# Reading the interface between a minibinder and a TraR/DksA regulator

An isoleucine with an arginine for its neighbor marks this site, offering a binder an oily surface and a positive charge side by side. The target is a TraR/DksA family transcriptional regulator from the Bacteroidota/Chlorobiota group, and the sequence here may be one domain of it.

Target sequence: MGSAELKHQIEEEIKRTEALVTEYKEMSQPVSPDDAIGRISRMDAINNKSVTEAALRQAENKLASLKSVISNIDSPDFGICVSCKQPIPIGRILIRPESQRCVNCAR

Starting minibinder, 79 residues: DDAADAIDELEKDMDKAFEAMEKKEPPEKIKEEMKATQKKMREVKEKLASSAGSSGGSAAMIIFEDKADLFTSVMKKVS

Predicted starting complex, target first:
């Protein structure tokens, strides 16, 4: 897998994560009075707000981690587990960009 | 705790599929690992759904769905 292909995969995941952040921000907004046919559902929207805010925070953290990953893509220790010094698969890097450890060491 | 453990075990299965792809194993082997992981994803989804107590799902379900979508996207490059 070439370096350009790896960078492309990370850029694609950044775009996907940015779209999720945008979507979750829209979902976390108060329900508009103009959209509030069936006002009973406002309590459901309030209850779902804490879940949506958690999803937003998770997406924002992932986005920040992915940007850090791509900024270090040319580093000689990129994608190397800090504990066992073995390569971390790109799929894991994309799934858990905040982790500098492989799945076995991340315990 | 059980939700976090289930997601961690799923990630171990995902990692096996990722390693097979990185090592350029035969496509049949990679698809075998992918199908095993997909079965595990369905099992974890059901466990998380049955343990979620609120409408709209839990944060664990959202985290699971994001990881599952990403795994599928990464593995499509094999087929």

That pair is target I95 and R96. The binder's helix 1 lies along target P89, G91, R92, I95, R96 and V103, while its helix 3 meets target E13, A55, Q58, L94 and I95. However plausible they look, all structures and binding effects here are computed, not measured.

Mutations are always in the binder. Each design is made from, and compared with, the parent sequence, meaning the best one so far.

## Design 1: F18N+S55H+D66W

In helix 1, binder F18 rests against target P89, G91, R92 and I95. In helix 3, S55 grazes target N48, and D66 grazes target L20 and K62. How would F18N+S55H+D66W change the modelled engagement?

Prediction: It weakens engagement. No reliable binding arrangement emerges, so contacts cannot explain the loss, and any of the mutations could be responsible.

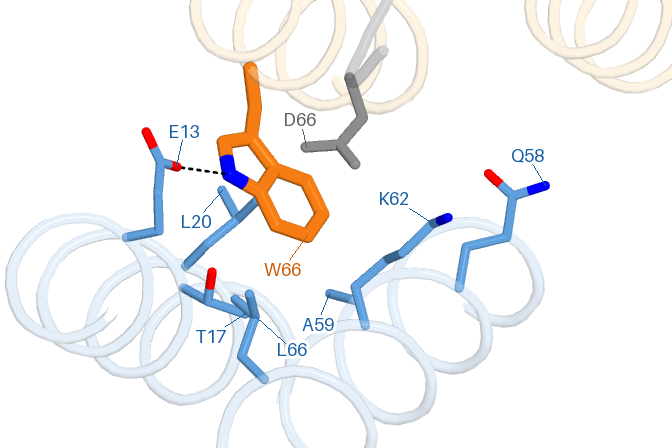
D66W near target E13, L20, Q58 and K62, with the old side chain gray, the new one orange and target residues blue. Only one of the repeated predictions is pictured each time, with dashes for its possible hydrogen bonds; the text goes by what most predictions agree on, which may be fewer bonds.

## Design 2: L70I

Binder L70, in helix 3, sits against target E13, L94 and I95. Following L70I, how does the binder compare with the parent sequence?

Prediction: It binds better, and L70I is carried forward. Isoleucine touches the same residues, while binder D69 gains a salt bridge to target R16 and binder V74 reaches target G91. Branching closer to the backbone may seat the helix more snugly.

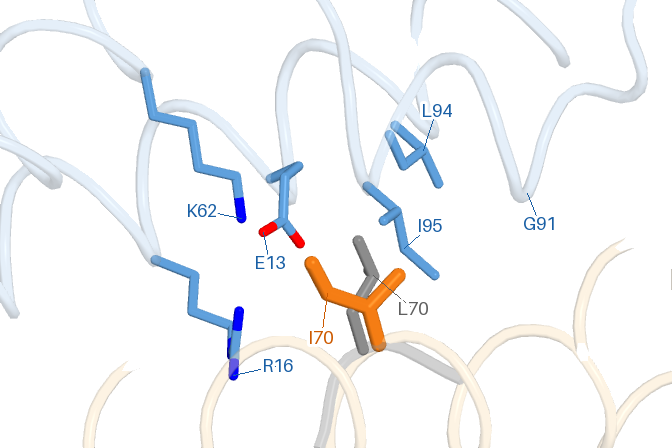
L70I among target E13, R16, G91, L94 and I95.

## Design 3: E11D+F18H+I63Y

Binder E11, in helix 1, touches target I95 and forms a salt bridge with target R96. F18 covers the patch around target G91, and I63, in helix 3, meets target Q58. Does E11D+F18H+I63Y bring stronger predicted binding?

Prediction: No, binding weakens greatly. The binder's placement becomes uncertain. A shorter acid, a more polar ring and added bulk could each contribute.

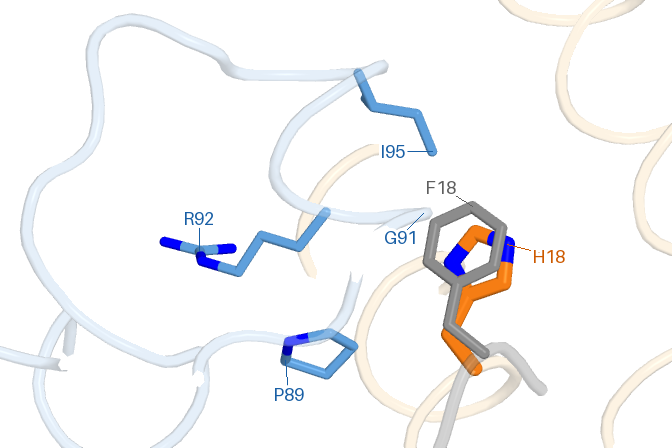
F18H beside target P89, G91, R92 and I95.

## Design 4: F18T+D66Q+I70W

Binder F18 and I70 both lean on target I95, and D66 now forms salt bridges with target R16 and K62. Suppose F18T+D66Q+I70W were introduced: what would happen?

Prediction: Binding would probably weaken sharply. No dependable complex is found. The design removes a ring and a charge while enlarging an interface side chain, and these effects cannot be separated.

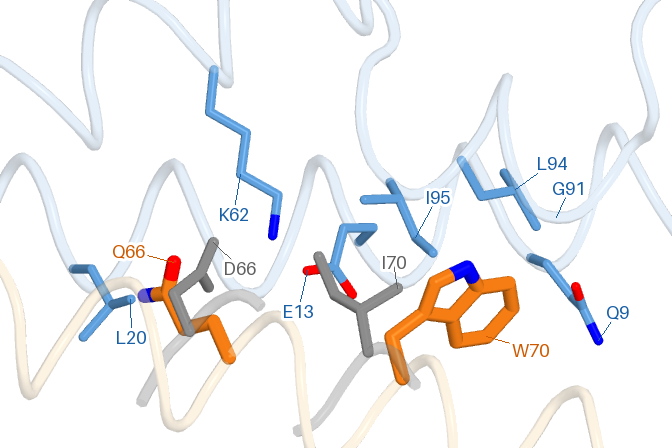
I70W and D66Q near target E13, K62, L94 and I95.

## Design 5: K12I+D15L+D69H

In helix 1, binder K12 and D15 touch target V103. In helix 3, D69 pairs with target R16. How would K12I+D15L+D69H change the modelled engagement?

Prediction: It weakens engagement. I12 has no lasting contact, L15 shifts onto target G91 and R92, and H69 holds target R16 by a hydrogen bond in place of the salt bridge. Binder F18 loses target P89 and R92, and I63 loses target Q58. Leucine may be intruding on the ring's space.

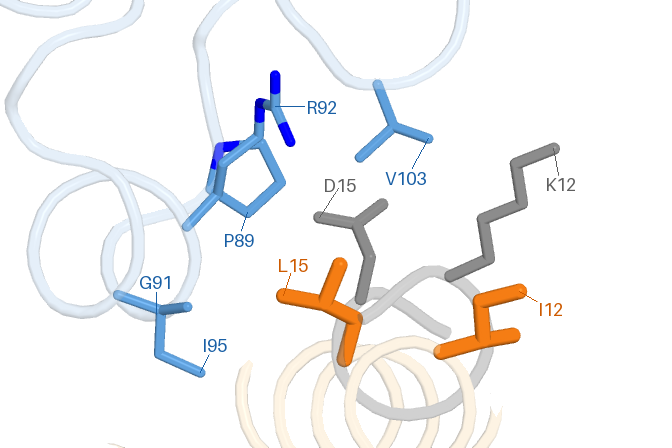
D15L and K12I near target G91, R92 and V103.

## Design 6: E19V+E22I+I70W

In helix 1, binder E19 brushes target P89 and E22 rests on it. I70 lies against target E13, L94 and I95. Following E19V+E22I+I70W, how does the binder compare with the parent sequence?

Prediction: It binds far worse, with no clear placement. Both designs containing I70W fare badly, which suggests that tryptophan is too large here, although neither tests it alone.

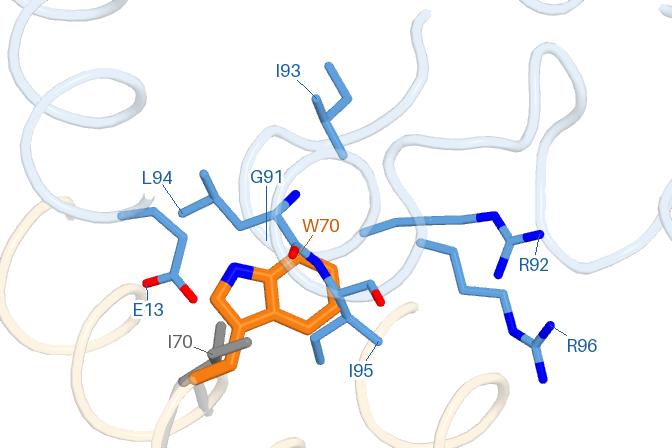
I70W, laid onto the parent sequence's pose, near target E13, G91, L94 and I95.

## Design 7: D15P+E19I+K77R

Binder D15 contacts target V103, E19 skims target P89, and K77, in helix 3, meets target Q9. Does D15P+E19I+K77R bring stronger predicted binding?

Prediction: No, binding is much weaker, and the complex is too uncertain to inspect. Proline is a reasonable suspect, since it lacks the backbone hydrogen that a helix needs for hydrogen bonding and could distort helix 1.

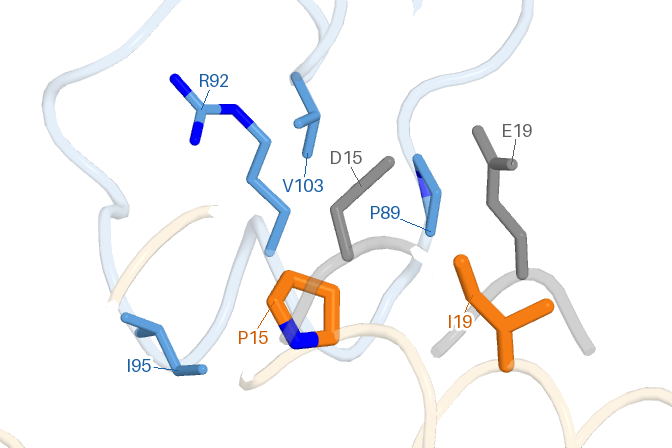
D15P and E19I near target P89, R92 and V103.

## Design 8: F18Y+E19Q+S55N

Binder F18 lies over target G91 and its neighbors, while E19 and S55 only graze target P89 and V51, respectively. Suppose F18Y+E19Q+S55N were introduced: what would happen?

Prediction: Binding would probably fall steeply. No convincing arrangement appears. Because the other positions contribute little contact, tyrosine's added hydroxyl is the likeliest cause, perhaps for lack of room or a polar partner.

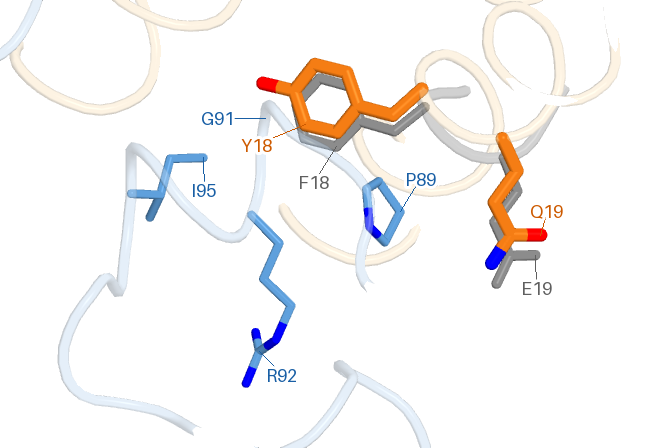
F18Y and E19Q beside target P89, G91, R92 and I95.

## Design 9: A4F+K12D+I62L

Binder A4, early in helix 1, has no regular partner. K12 touches target V103, and I62, in helix 3, touches target A55. How would A4F+K12D+I62L change the modelled engagement?

Prediction: It strengthens engagement, and all three mutations join the parent sequence. D12 forms salt bridges with target R96 and R107, L62 keeps target A55, and F4 finds no steady partner. Binder E19 also gains a hydrogen bond to target N104. Reversing a charge near arginines is an appealing explanation, though it is not isolated.

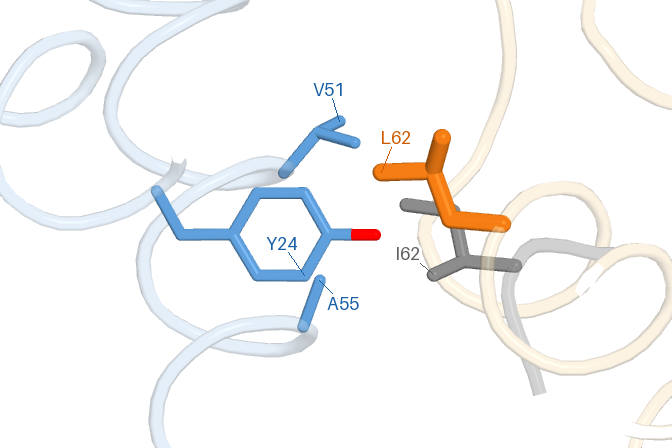
I62L near target Y24, V51 and A55.

## Design 10: F18L

Binder F18 spans target P89, G91, R92 and I95. Following F18L alone, how does the binder compare with the parent sequence?

Prediction: It binds far worse and cannot be placed reliably. Leucine is also hydrophobic, so the patch seems to need more than oiliness, probably the breadth of a flat ring.

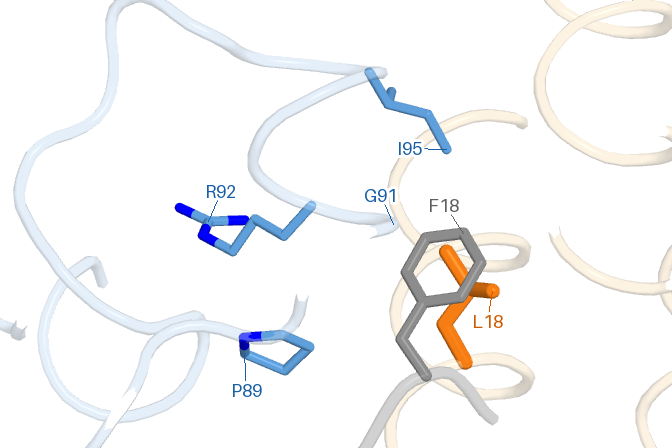
F18L facing target P89, G91, R92 and I95.

## Design 11: F18M

Here a long, flexible methionine replaces the same ring over target P89, G91, R92 and I95. Does F18M bring stronger predicted binding?

Prediction: No, binding weakens greatly. M18 retains only target G91. Binder E22 picks up target I90, but E19 loses target N104 and V74 loses target G91. Glycine leaves the backbone exposed, and a ring probably covers such a surface better than a narrow chain.

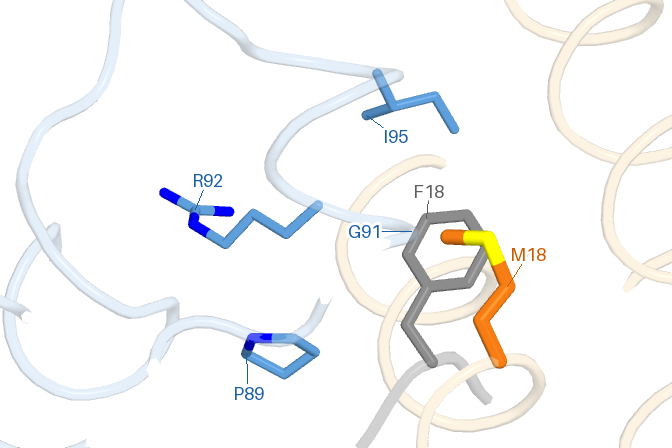
F18M against target P89, G91, R92 and I95.

## Design 12: E11Q

Binder E11 lies along target I95 and R96, pairing with the arginine's charge. Suppose E11Q were introduced: what would happen?

Prediction: Probably little change in binding, and the parent sequence stays. Q11 touches both residues without the salt bridge, while binder F18 loses target I95. Position 11 appears to depend more on packing than on charge.

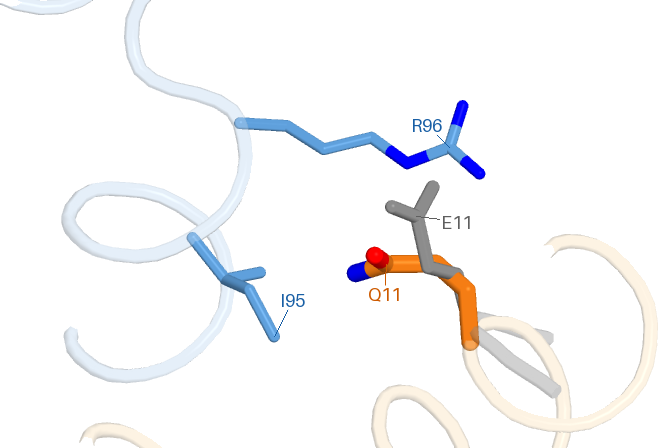
E11Q beside target I95 and R96.

## Design 13: E11Y+I70V+V74I

Binder E11 meets target I95 and R96. In helix 3, I70 meets target E13, L94 and I95, and V74 meets target G91. How would E11Y+I70V+V74I change the modelled engagement?

Prediction: It weakens engagement. Y11 loses target I95 and the salt bridge, and V70 gives up target L94, which I74 now reaches. Binder F18 and E19 lose target P89 and N104, respectively. The new contact apparently cannot offset the looser fit elsewhere.

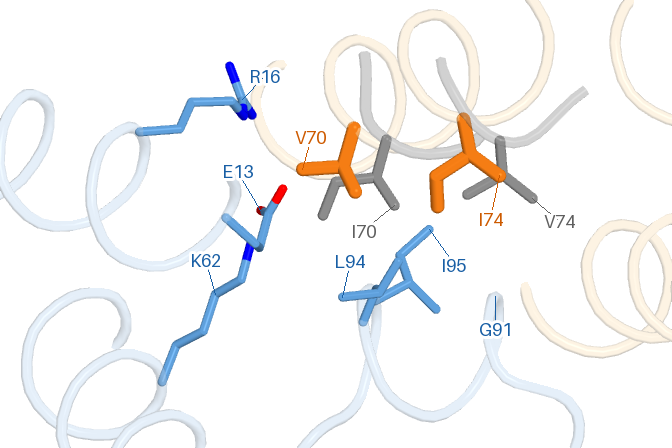
I70V and V74I near target E13, G91, L94 and I95.

## Design 14: E11M+E22Q+K77P

Binder E11 still holds target I95 and R96, E22 rests on target P89, and K77 only brushes target Q9. Following E11M+E22Q+K77P, how does the binder compare with the parent sequence?

Prediction: It binds better, and all three mutations are kept. M11 lies along target I95 and R96, Q22 adds a hydrogen bond to the backbone of target P87, and P77 makes no lasting contact. Methionine's nonpolar reach and glutamine's hydrogen bond may both help, while proline is probably tolerable so near the chain's end.

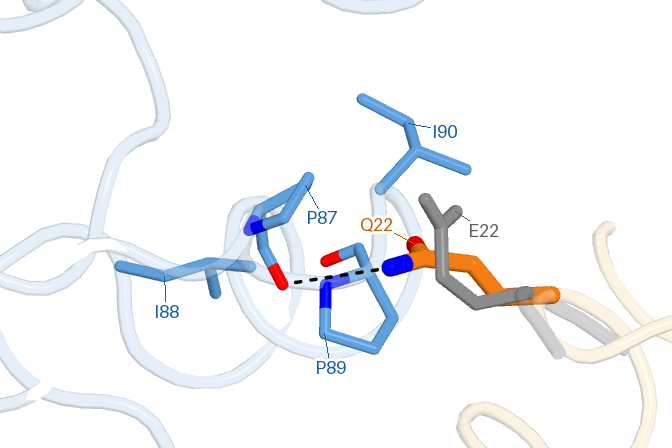
E22Q beside target P87, I88, P89 and I90.

## Design 15: D66H

Binder D66 forms salt bridges with target R16 and K62 but sits near the like charge of target E13. Does D66H bring stronger predicted binding?

Prediction: No, binding weakens. H66 hydrogen bonds to target E13 and touches target R16 and L20, but the salt bridges vanish. Binder Q22 loses its backbone hydrogen bond, L62 leaves target A55, and I63 trades target Q58 for Y24. The acid's attractions seem to outweigh its repulsion.

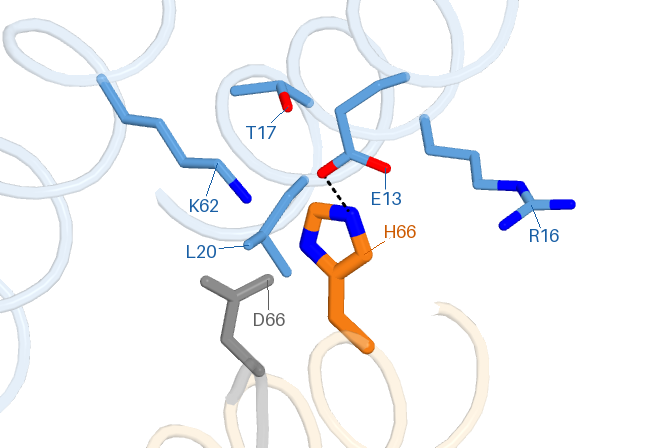
D66H among target E13, R16, L20 and K62.

## Design 16: D15Q

Binder D15 now touches target R92 and V103, with a salt bridge to the arginine. Suppose D15Q were introduced: what would happen?

Prediction: Binding would probably weaken sharply. Q15 keeps both neighbors and adds target I95, but its salt bridge becomes a hydrogen bond, and binder D12 loses its bridge to target R96. In contrast to position 11, charge appears to matter here more than added contact.

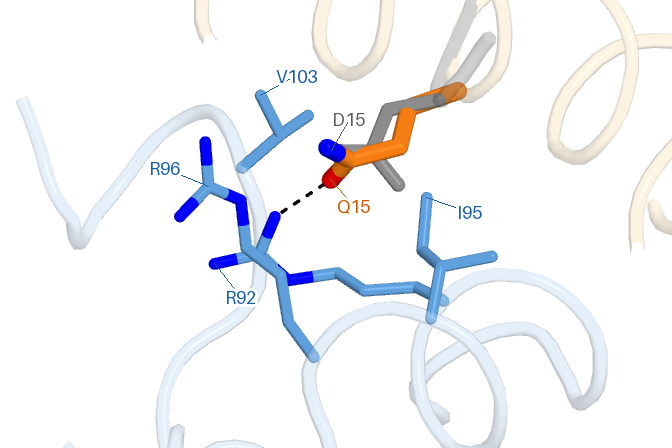
D15Q near target R92, I95, R96 and V103.

## Design 17: S73R

Binder S73, in helix 3, makes no consistent contact with the target. How would S73R change the modelled engagement?

Prediction: It strengthens engagement, and S73R is carried forward. R73 forms a salt bridge with target E13 and lies against target R16 despite their like charges. Binder S58 gains target V51, while D66 lets go of target R16. Arginine's reach to the acid probably repays those costs.

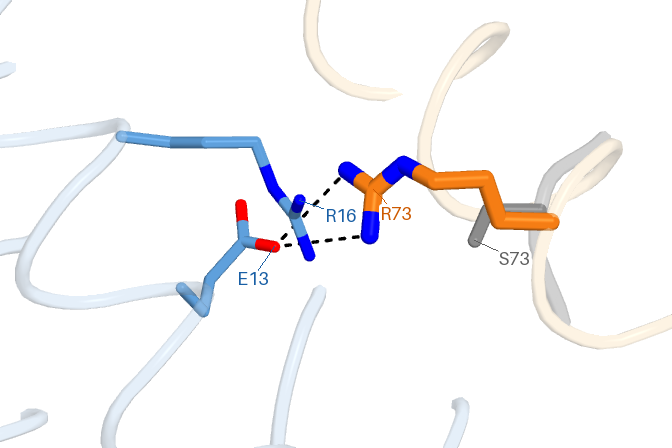
S73R beside target E13 and R16.

## Design 18: D8E+D66H+V74Q

Binder D8, in helix 1, pairs with target R96. D66 pairs with target K62, and V74 touches target G91. Following D8E+D66H+V74Q, how does the binder compare with the parent sequence?

Prediction: It binds worse. E8 keeps its salt bridge, Q74 adds target L94 and a hydrogen bond to target Q9, and H66 hydrogen bonds to target E13 and K62. Binder K67 stops resting on target I95 and nears the like charge of target K62. That shift and the lost salt bridge at position 66 may outweigh the gains.

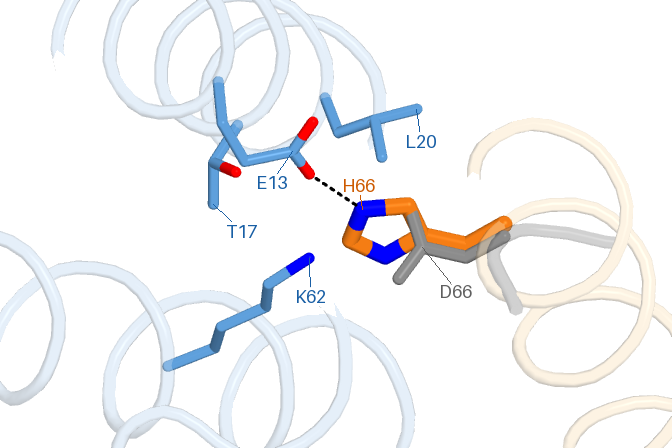
D66H near target E13, T17, L20 and K62.

## Design 19: D66H

With R73 present, binder D66 has a salt bridge only to target K62 and remains close to target E13. Does D66H alone bring stronger predicted binding in this setting?

Prediction: No, binding weakens. H66 touches target L20 and hydrogen bonds to target K62. Every D66H design gives up the salt bridge to that lysine, which makes it the likeliest common cause.

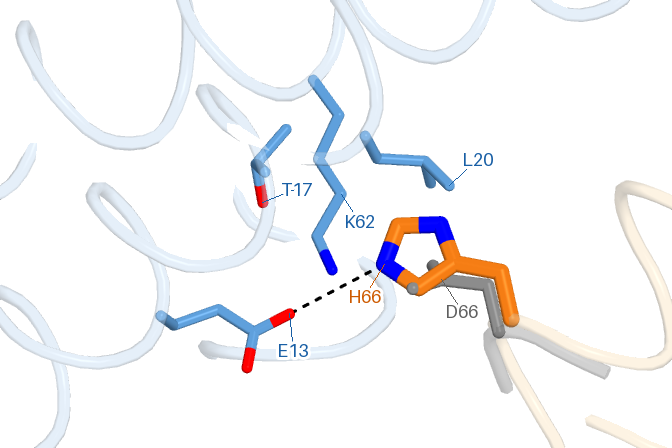
D66H beside target E13, T17, L20 and K62.

## What this target wants from a binder

Design 17 is the best overall and is predicted to bind far better than the start, with a confidently modelled interface. It carries A4F+E11M+K12D+E22Q+I62L+L70I+S73R+K77P.

Final sequence: DDAFDAIDELMDDMDKAFEAMQKKEPPEKIKEEMKATQKKMREVKEKLASSAGSSGGSAAMLIFEDKADIFTRVMKPVS

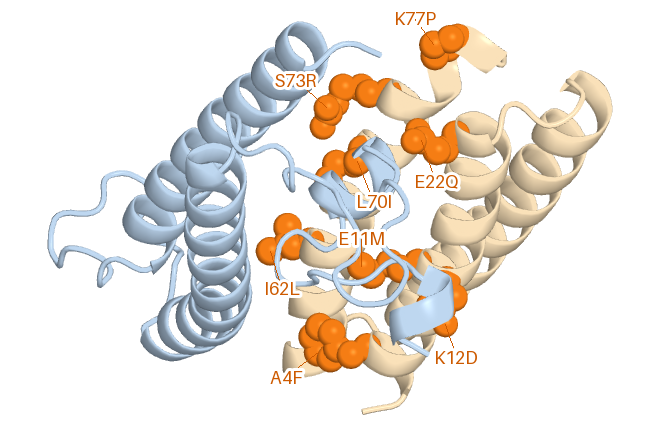
The final complex, with the target pale blue, the binder pale orange and side chains that differ from the start as orange spheres.

The predictions favor a closely fitted hydrophobic center around target I95. Its clearest requirement is phenylalanine at binder position 18, over target P89, G91 and R92. Isoleucine is preferred to leucine at position 70, against target L94 and I95. Position 11 accepts a long, flexible side chain such as methionine, with no need for charge.

Around that center, the predictions favor complementary charges: aspartate at binder position 15 for target R92, aspartate at 66 for target K62, and arginine at 73 for target E13. Acids at 8 and 12 face target R96, and glutamine at 22 rests on target P89, though their separate contributions are untested.

The predictions argue against replacing binder F18, even with another hydrophobic residue, and against trading the charge of D15 or D66 for hydrogen bonds. Less certainly, since the evidence comes from combined mutations, they also disfavor tryptophan or valine at 70 and proline in the middle of helix 1.